# Substitutions in a minibinder against a Desulfonatronum nucleotidyltransferase family protein

The target is a nucleotidyltransferase family protein from Desulfonatronum, or possibly one domain of it.

Target sequence: MIEATTIDPATMQRYRETAKRRFDALARQRDERRTKAWEVAHAAGELLRRRFHARMVWVFGSLLQDGLFHDHSDVDVAALGLRQEDILKAVAAVTSLDSDISVDLVIFEDAPKSLRQIIQAEGRPV

Starting binder sequence: MDRERERRLKRALRRIARRAQAILDATGSTDSPEYRAFFREFREIRDILYERYAERYERERRR

This is the structural model for those sequences.
């Protein structure tokens, strides 16, 4: 037996309307964050190619998959062709692009073969 | 590994990179013992994360 039967219909409708507004607001925030994440991803690609001379840069992971990029998701970026002495500089530079959206930089040559295959097959060049 | 531990490792990796950059800015060299220690830590965490990424993506895409 459910104990919720003491709530009158008008009060229940207000609860449903409040829940819908919260859901809609959260959806808008997620969409805005996803849009910003793509801006950061493109900035990372430009930075890695121009400043660090990466030959290829890909976005991969949750940003490419509808509904998988959440409030705590990071932008996954892989770079091919970074010089060894520049690796930590590049990581530091891309993590400084935005105060809210974090970039996870994968050094392509150091990734396991299976991850490299996934990046090449599914990643989006930027 | 769970999502929270993954986030902690990612934060540690980014912090290591920033600290290593500060050493490089101050010394101009990647040969200092401090820089080499940070790079070793970076590699260890990176290897854990890259294996986790490979496992996750392979699992999600195996159909």
């Amino acid at each position: 037996m459910i104990e919720a039967t003491t709530i009158d219909p008008a009060t229940m409708q207000r609860y449903r309307e409040t829940a819908k507004r919260r859901f809609d607001a959260l959806a808008r925030q997620r969409d805005e964050r996803r849009t910003k994440a793509w801006e950061v991803a493109h900035a990372a690609g430009e930075l890695l190619r121009r400043r660090f001379h990466a030959r290829m840069v890909w976005v991969f992971g949750s940003l490419l998959q509808d509904g998988l990029f959440h409030d705590h998701s990071d932008v996954d970026v892989a770079a091919l062709g970074l010089r060894q002495e520049d690796i930590l500089k590049a990581v530091a530079a891309v993590t400084s692009l935005d105060s809210d959206i974090s970039v996870d930089l994968v050094i392509f040559e150091d990734a396991p073969k299976s991850l490299r295959q996934i990046i090449q097959a599914e990643g989006r060049p930027v | 590994m769970d999502r929270e531990r993954e986030r902690r490792l990612k934060r540690a990796l980014r912090r290591i990179a920033r600290r290593a950059q500060a050493i490089l800015d101050a010394t101009g060299s990647t040969d200092s013992p401090e820089y080499r220690a940070f790079f070793r830590e970076f590699r260890e965490i990176r290897d854990i994360l890259y294996e986790r990424y490979a496992e996750r993506y392979e699992r999600e895409r195996r159909r």

All structures are computed models of the binder with its target, and all binding outcomes are predicted from them rather than measured.

## 1. A17G

Binder A17, in helix 1, rests against target V91 and A92. With glycine there, predicted binding is reduced relative to the starting design. G17 only grazes target L88, suggesting that the alanine methyl group fills useful space in this background.

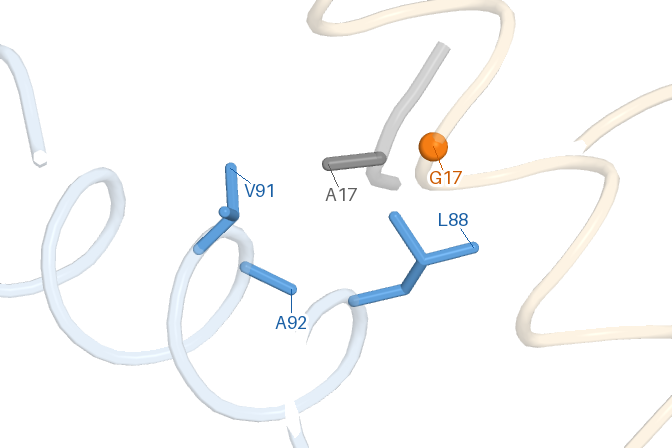
A17G near target L88, V91 and A92, with the old side chain gray, the new one orange and target residues blue. Dashes in these pictures mark polar contacts in a single prediction; the description keeps to bonds found in a majority of the models.

## 2. R46L, E51Q, R61K

In binder helix 2, R46 and R61 form salt bridges with target D110 and E122, respectively, while E51 brushes target P112. The mutant scores below the starting design. L46 only skims target I107, Q51 remains marginal, and K61 has no stable partner. Losing both salt bridges is the likely cost, even though binder R43 takes over the pairing with target D110.

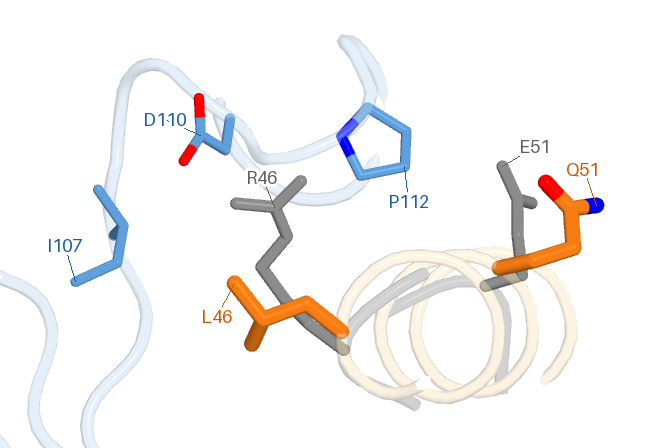
R46L and E51Q with target I107, D110 and P112.

## 3. R3E, L13H, R61F

Binder R3 lightly touches target H70 and H72, L13 grazes target V91, and R61 pairs with target E122. This combination comes out behind in the prediction. E3 and H13 make no lasting contact, while F61 lies against target G61, Q65 and E122. The aromatic packing may not repay the lost salt bridge or the added polarity at position 13.

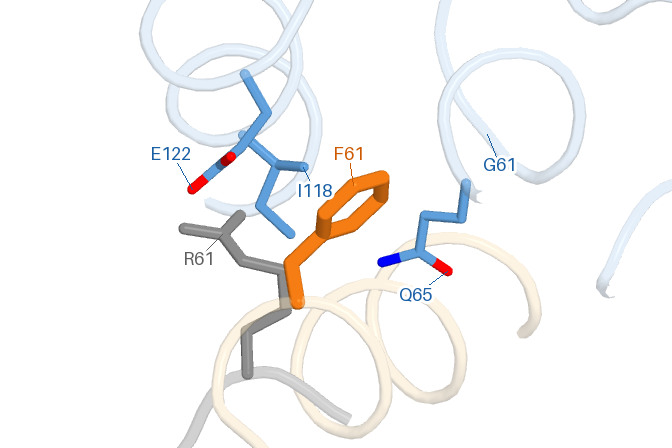
R61F with target G61, Q65, I118 and E122.

## 4. R7N, R18Q, E58M

Binder R7 has no stable target contact, R18 skims target A92 and T95, and E58 brushes target I118. Predicted binding is essentially unchanged, so the starting design is retained. M58 packs against target I118, N7 and Q18 contribute little contact, and binder Q21 loses target K89. Small gains and losses may cancel.

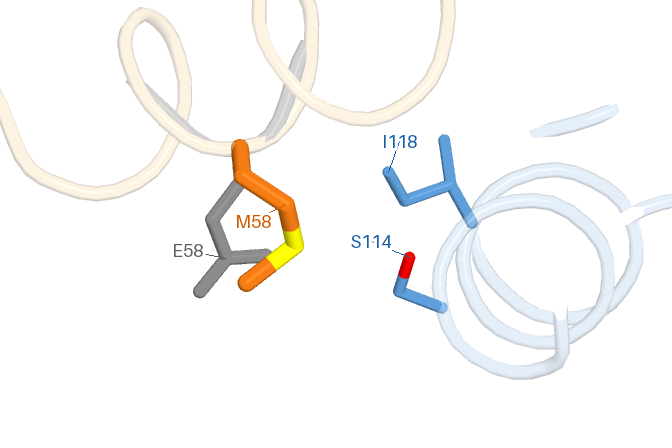
E58M with target S114 and I118.

## 5. A17G, Y35E, Y50Q

Binder A17 contacts target V91 and A92, and Y35 covers target L88. Binder Y50 sits among target V106, D110, A111, P112 and L115 and hydrogen bonds to the target's I107 backbone. Predicted binding is greatly reduced. The mutant cannot be placed reliably, so its contacts are unknown, but replacing two aromatic rings with polar side chains plausibly removes much of the hydrophobic interface.

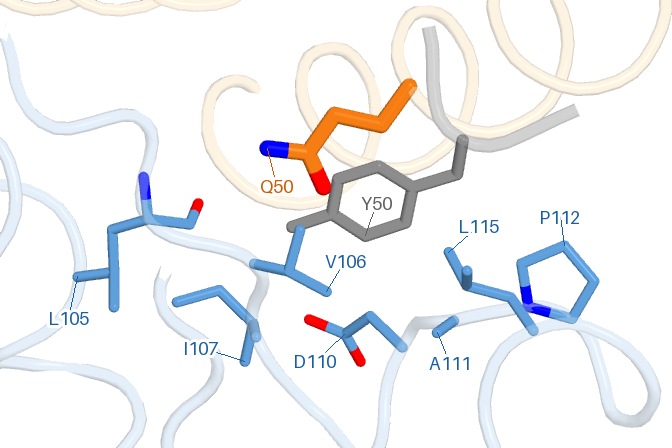
Y50Q superimposed on the earlier design's pose, with target residues including V106, I107 and P112.

## 6. F38L

Binder F38, in helix 2, makes no persistent contact with the target. Leucine here improves predicted binding, and this mutant becomes the best design so far. L38 also lacks a target partner, and binder Q21 loses its packing against target K89. The contacts do not explain the gain; an effect on the binder's own helix packing is possible.

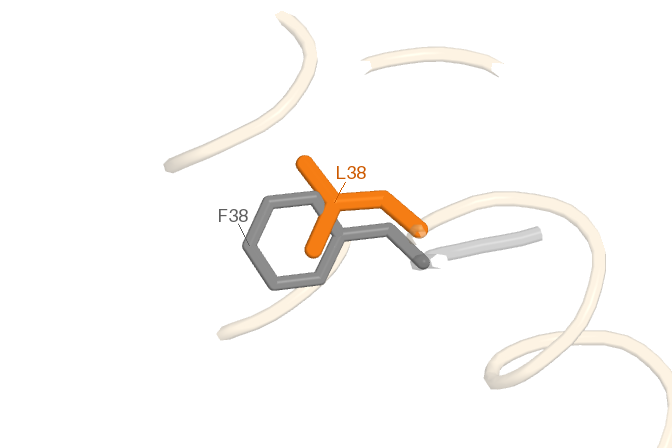
F38L, with no target residue close enough to be drawn.

## 7. Y50A, A54V, E58I

Binder Y50 occupies the site around target V106 and I107, A54 meets target P112, and E58 hydrogen bonds to target S114. The mutant scores below the best design so far. A50 reaches only target P112, V54 contacts target S114 and L115, and I58 disengages. Binder Y53 and Y57 also change partners. The valine probably cannot compensate for the missing ring and hydrogen bonds.

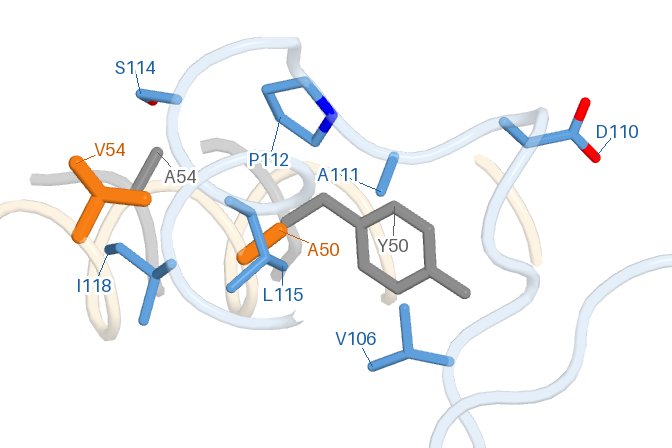
Y50A and A54V with target residues including V106, P112, S114 and L115.

## 8. Y35F

Binder Y35, in helix 2, leans on target L88. Removing its hydroxyl group reduces predicted binding. F35 still packs against the same leucine, so the hydroxyl appears helpful in this background for a reason the contacts do not reveal.

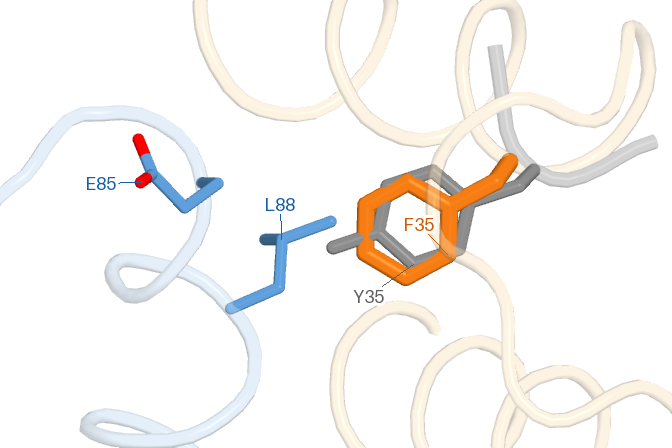
Y35F with target E85 and L88.

## 9. R3A, R7M, Y35W

Binder R3 and R7 have no stable target partners, whereas Y35 contacts target L88. In the prediction, the mutant comes out behind. A3 and M7 remain unengaged and W35 keeps the leucine contact, leaving the decline without a clear structural cause.

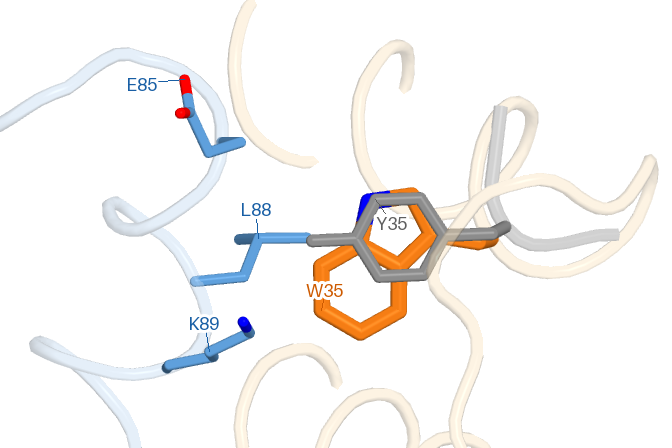
Y35W with target E85, L88 and K89.

## 10. R3N, R46H, Y50F

Binder R3 is unengaged, R46 pairs with target D110, and Y50 combines ring packing with a hydrogen bond to the target's I107 backbone. The mutant scores far below the best design so far. F50 contacts target V106 and L115 but lacks the hydrogen bond. H46 now bonds to that backbone, binder R43 pairs with target D110, and N3 stays free. These replacements seem to be poor substitutes for the original arginine and tyrosine arrangement.

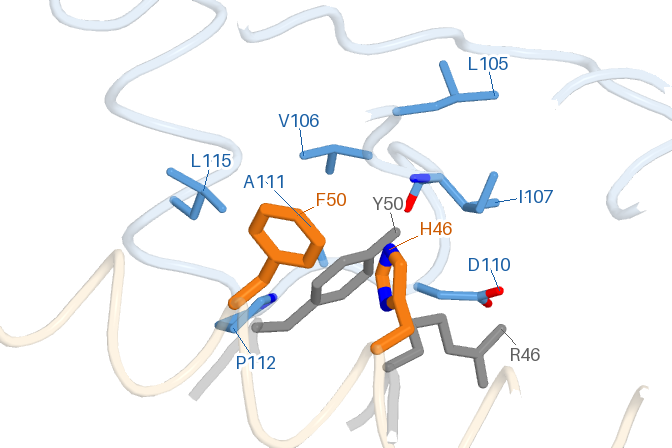
Y50F and R46H with target residues including V106, I107, D110 and L115.

## 11. A17G, L24F, F39Q

These binder positions face one target helix: A17 meets its V91 and A92, L24 its K89, and F39 its I87 and L88. Predicted binding is improved, and all three substitutions are carried forward with F38L. F24 lies against target K89, Q39 retains target L88, and G17 makes only glancing contacts, while binder I16 newly reaches target L88. Since A17G alone was unfavorable earlier, the other changes may outweigh its cost or allow the helices to settle differently.

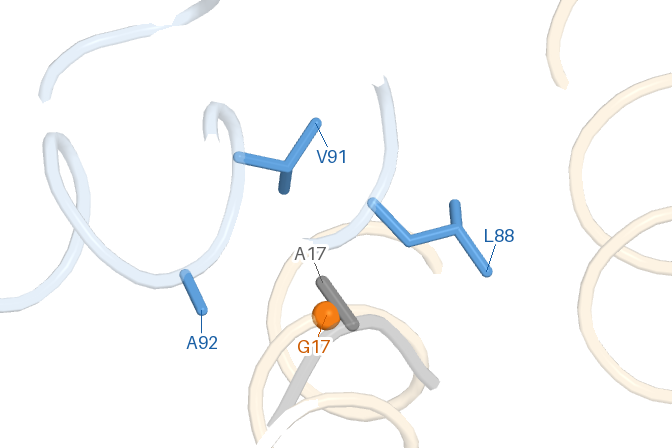
A17G with target L88, V91 and A92.

## 12. R18L, Y35F, Y53M

Binder R18 skims target A92 and T95, and Y35 covers target L88. Binder Y53 packs against target D104, V106 and L115, hydrogen bonding to the aspartate. The mutant comes out ahead in the prediction and becomes the best design so far. L18 now packs against target A92 and T95, F35 keeps target L88, and M53 turns to target F60. Binder K10 switches its salt bridge from target D74 to D76. Better nonpolar packing at positions 18 and 53 may account for the gain, particularly as Y35F alone was unfavorable, but neither effect is isolated.

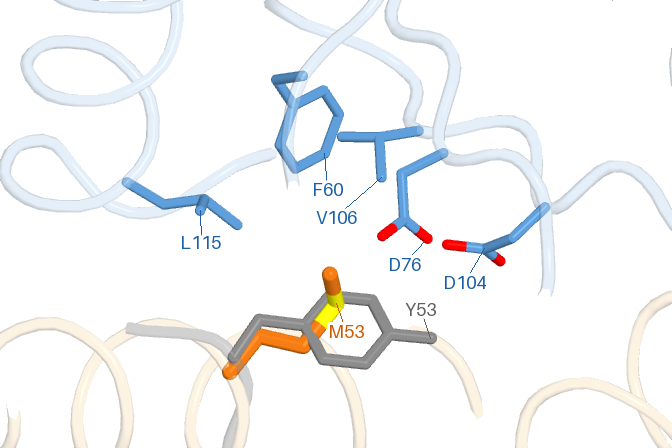
Y53M with target F60, D76, D104, V106 and L115.

## 13. L13F

Binder L13, in helix 1, only just reaches target V91. With phenylalanine, predicted binding is sharply reduced. F13 packs against that valine, but binder I16 and Q39 both lose target L88. Binder M53 gains target V106, and Y57 gains target G61 and D76. The bulky ring may shift the binder away from a more valuable fit around target L88.

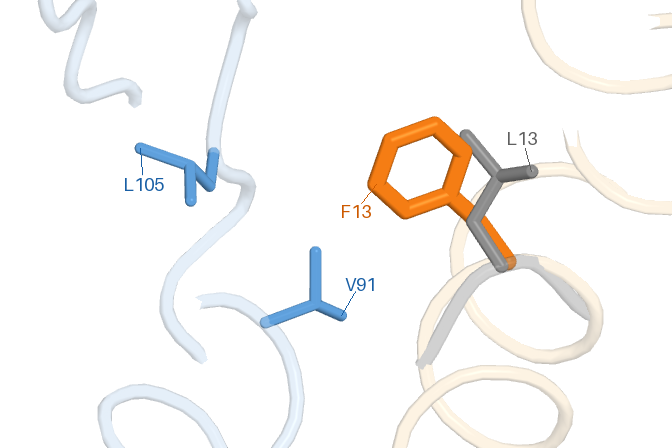
L13F with target V91 and L105.

## 14. Y50R, E51M, A54S

Binder Y50 fills the site bounded by target V106, P112 and L115, while E51 brushes the proline and A54 rests on it. The mutant falls far behind in the prediction. No reliable placement emerges, so new contacts cannot be assigned. A flexible, charged arginine probably suits this largely nonpolar site poorly.

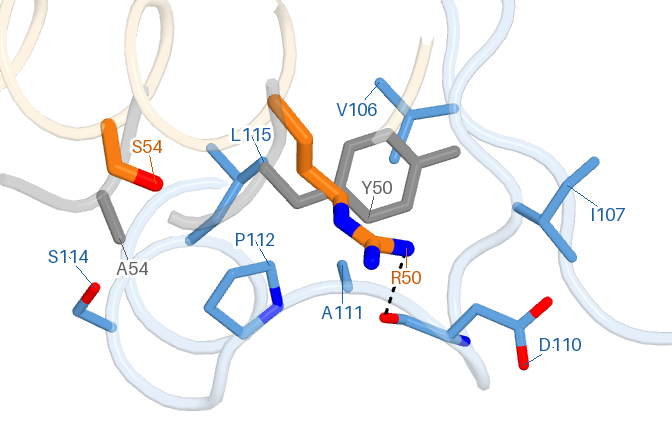
Y50R and A54S with target residues including V106, I107, P112 and L115.

## 15. G17N, F24H, R46K

Binder G17 grazes target L88, V91 and A92, F24 contacts target K89, and R46 pairs with target D110. This combination scores far below the best design so far. N17 hydrogen bonds to the target's L88 backbone and meets its A92, while H24 keeps target K89. K46 turns to target D104 and the L105 backbone, and the salt bridges of binder K10 and R14 change. Disruption of this charge network may outweigh the new hydrogen bonds.

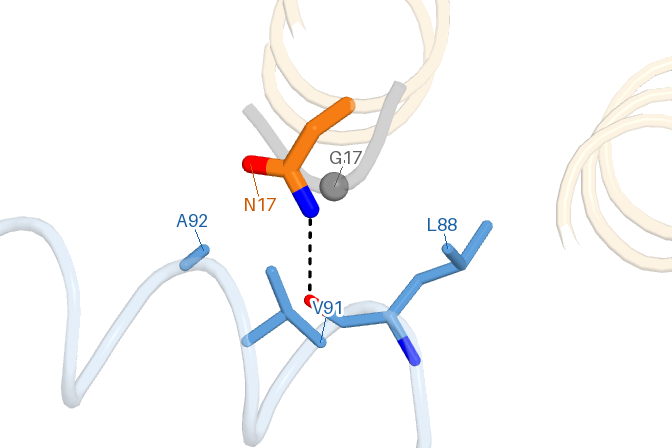
G17N with target L88, V91 and A92.

## 16. R46K, Y50L, A54L

Along binder helix 2, R46 pairs with target D110, Y50 bonds to the target's I107 backbone while packing nearby, and A54 meets target P112. Predicted binding is greatly reduced. K46 again moves to target D104 and L105, with the same changes at binder K10 and R14. L50 keeps only target V106 and P112, and L54 contacts target S114 and L115. Aliphatic packing apparently cannot replace the lost polar and aromatic interactions.

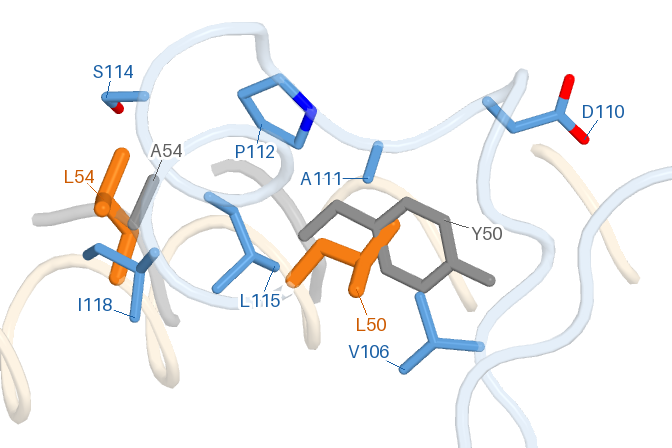
Y50L and A54L with target residues including V106, P112, S114 and L115.

## 17. Q21L, F35Y, A54G

Binder Q21, F35 and A54 rest against target A92, L88 and P112, respectively. The mutant scores about level with the best design so far and is not adopted. L21 and Y35 keep the same partners, while G54 only skims target S114, L115 and I118. The substitutions may be individually mild or may offset one another.

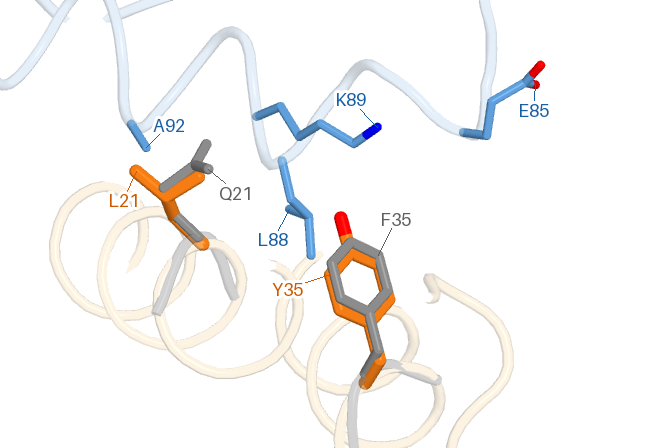
F35Y and Q21L with target E85, L88, K89 and A92.

## What the predictions favor

The best design overall is mutant 12, which carries A17G, R18L, L24F, Y35F, F38L, F39Q and Y53M. Its predicted binding is greatly improved over the start, and its interface is modeled with confidence.

Final binder sequence: MDRERERRLKRALRRIGLRAQAIFDATGSTDSPEFRALQREFREIRDILYERMAERYERERRR

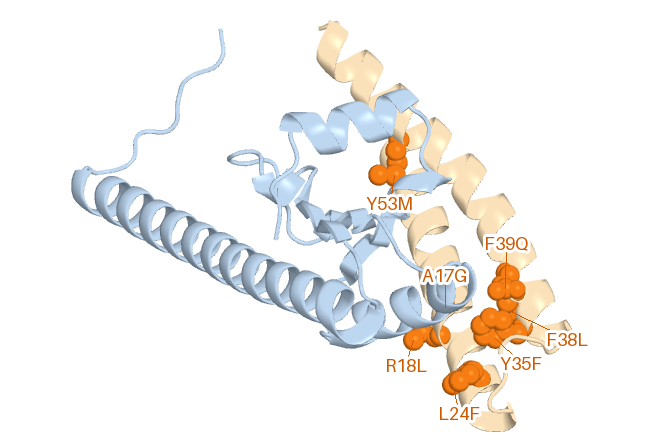
The whole final complex, with the target pale blue, the binder pale orange and side chains that differ from the start as orange spheres.

The predictions most consistently favor tyrosine at binder position 50, packing among target V106, P112 and L115 and bonding to the I107 backbone, together with binder R46 paired with target D110. Every mutant altering either scores lower, although each also carries other substitutions. Basic binder residues K10 and R14 complement target D76 and D74.

Elsewhere, the models favor mostly nonpolar coverage. Binder I16, A20, F35, Q39 and F42 surround target L88, while binder L18 and F24 extend along the same target helix. Binder M53 and Y57 meet target F60, with the tyrosine also reaching target L115 and I118. Leucine is preferred to phenylalanine at binder position 38 despite lacking target contact, and the choices at positions 17 and 35 may depend on their surroundings.

The predictions argue against phenylalanine at binder position 13, against shortening R46, and against trading the ring or hydroxyl of Y50 for additional contacts nearby.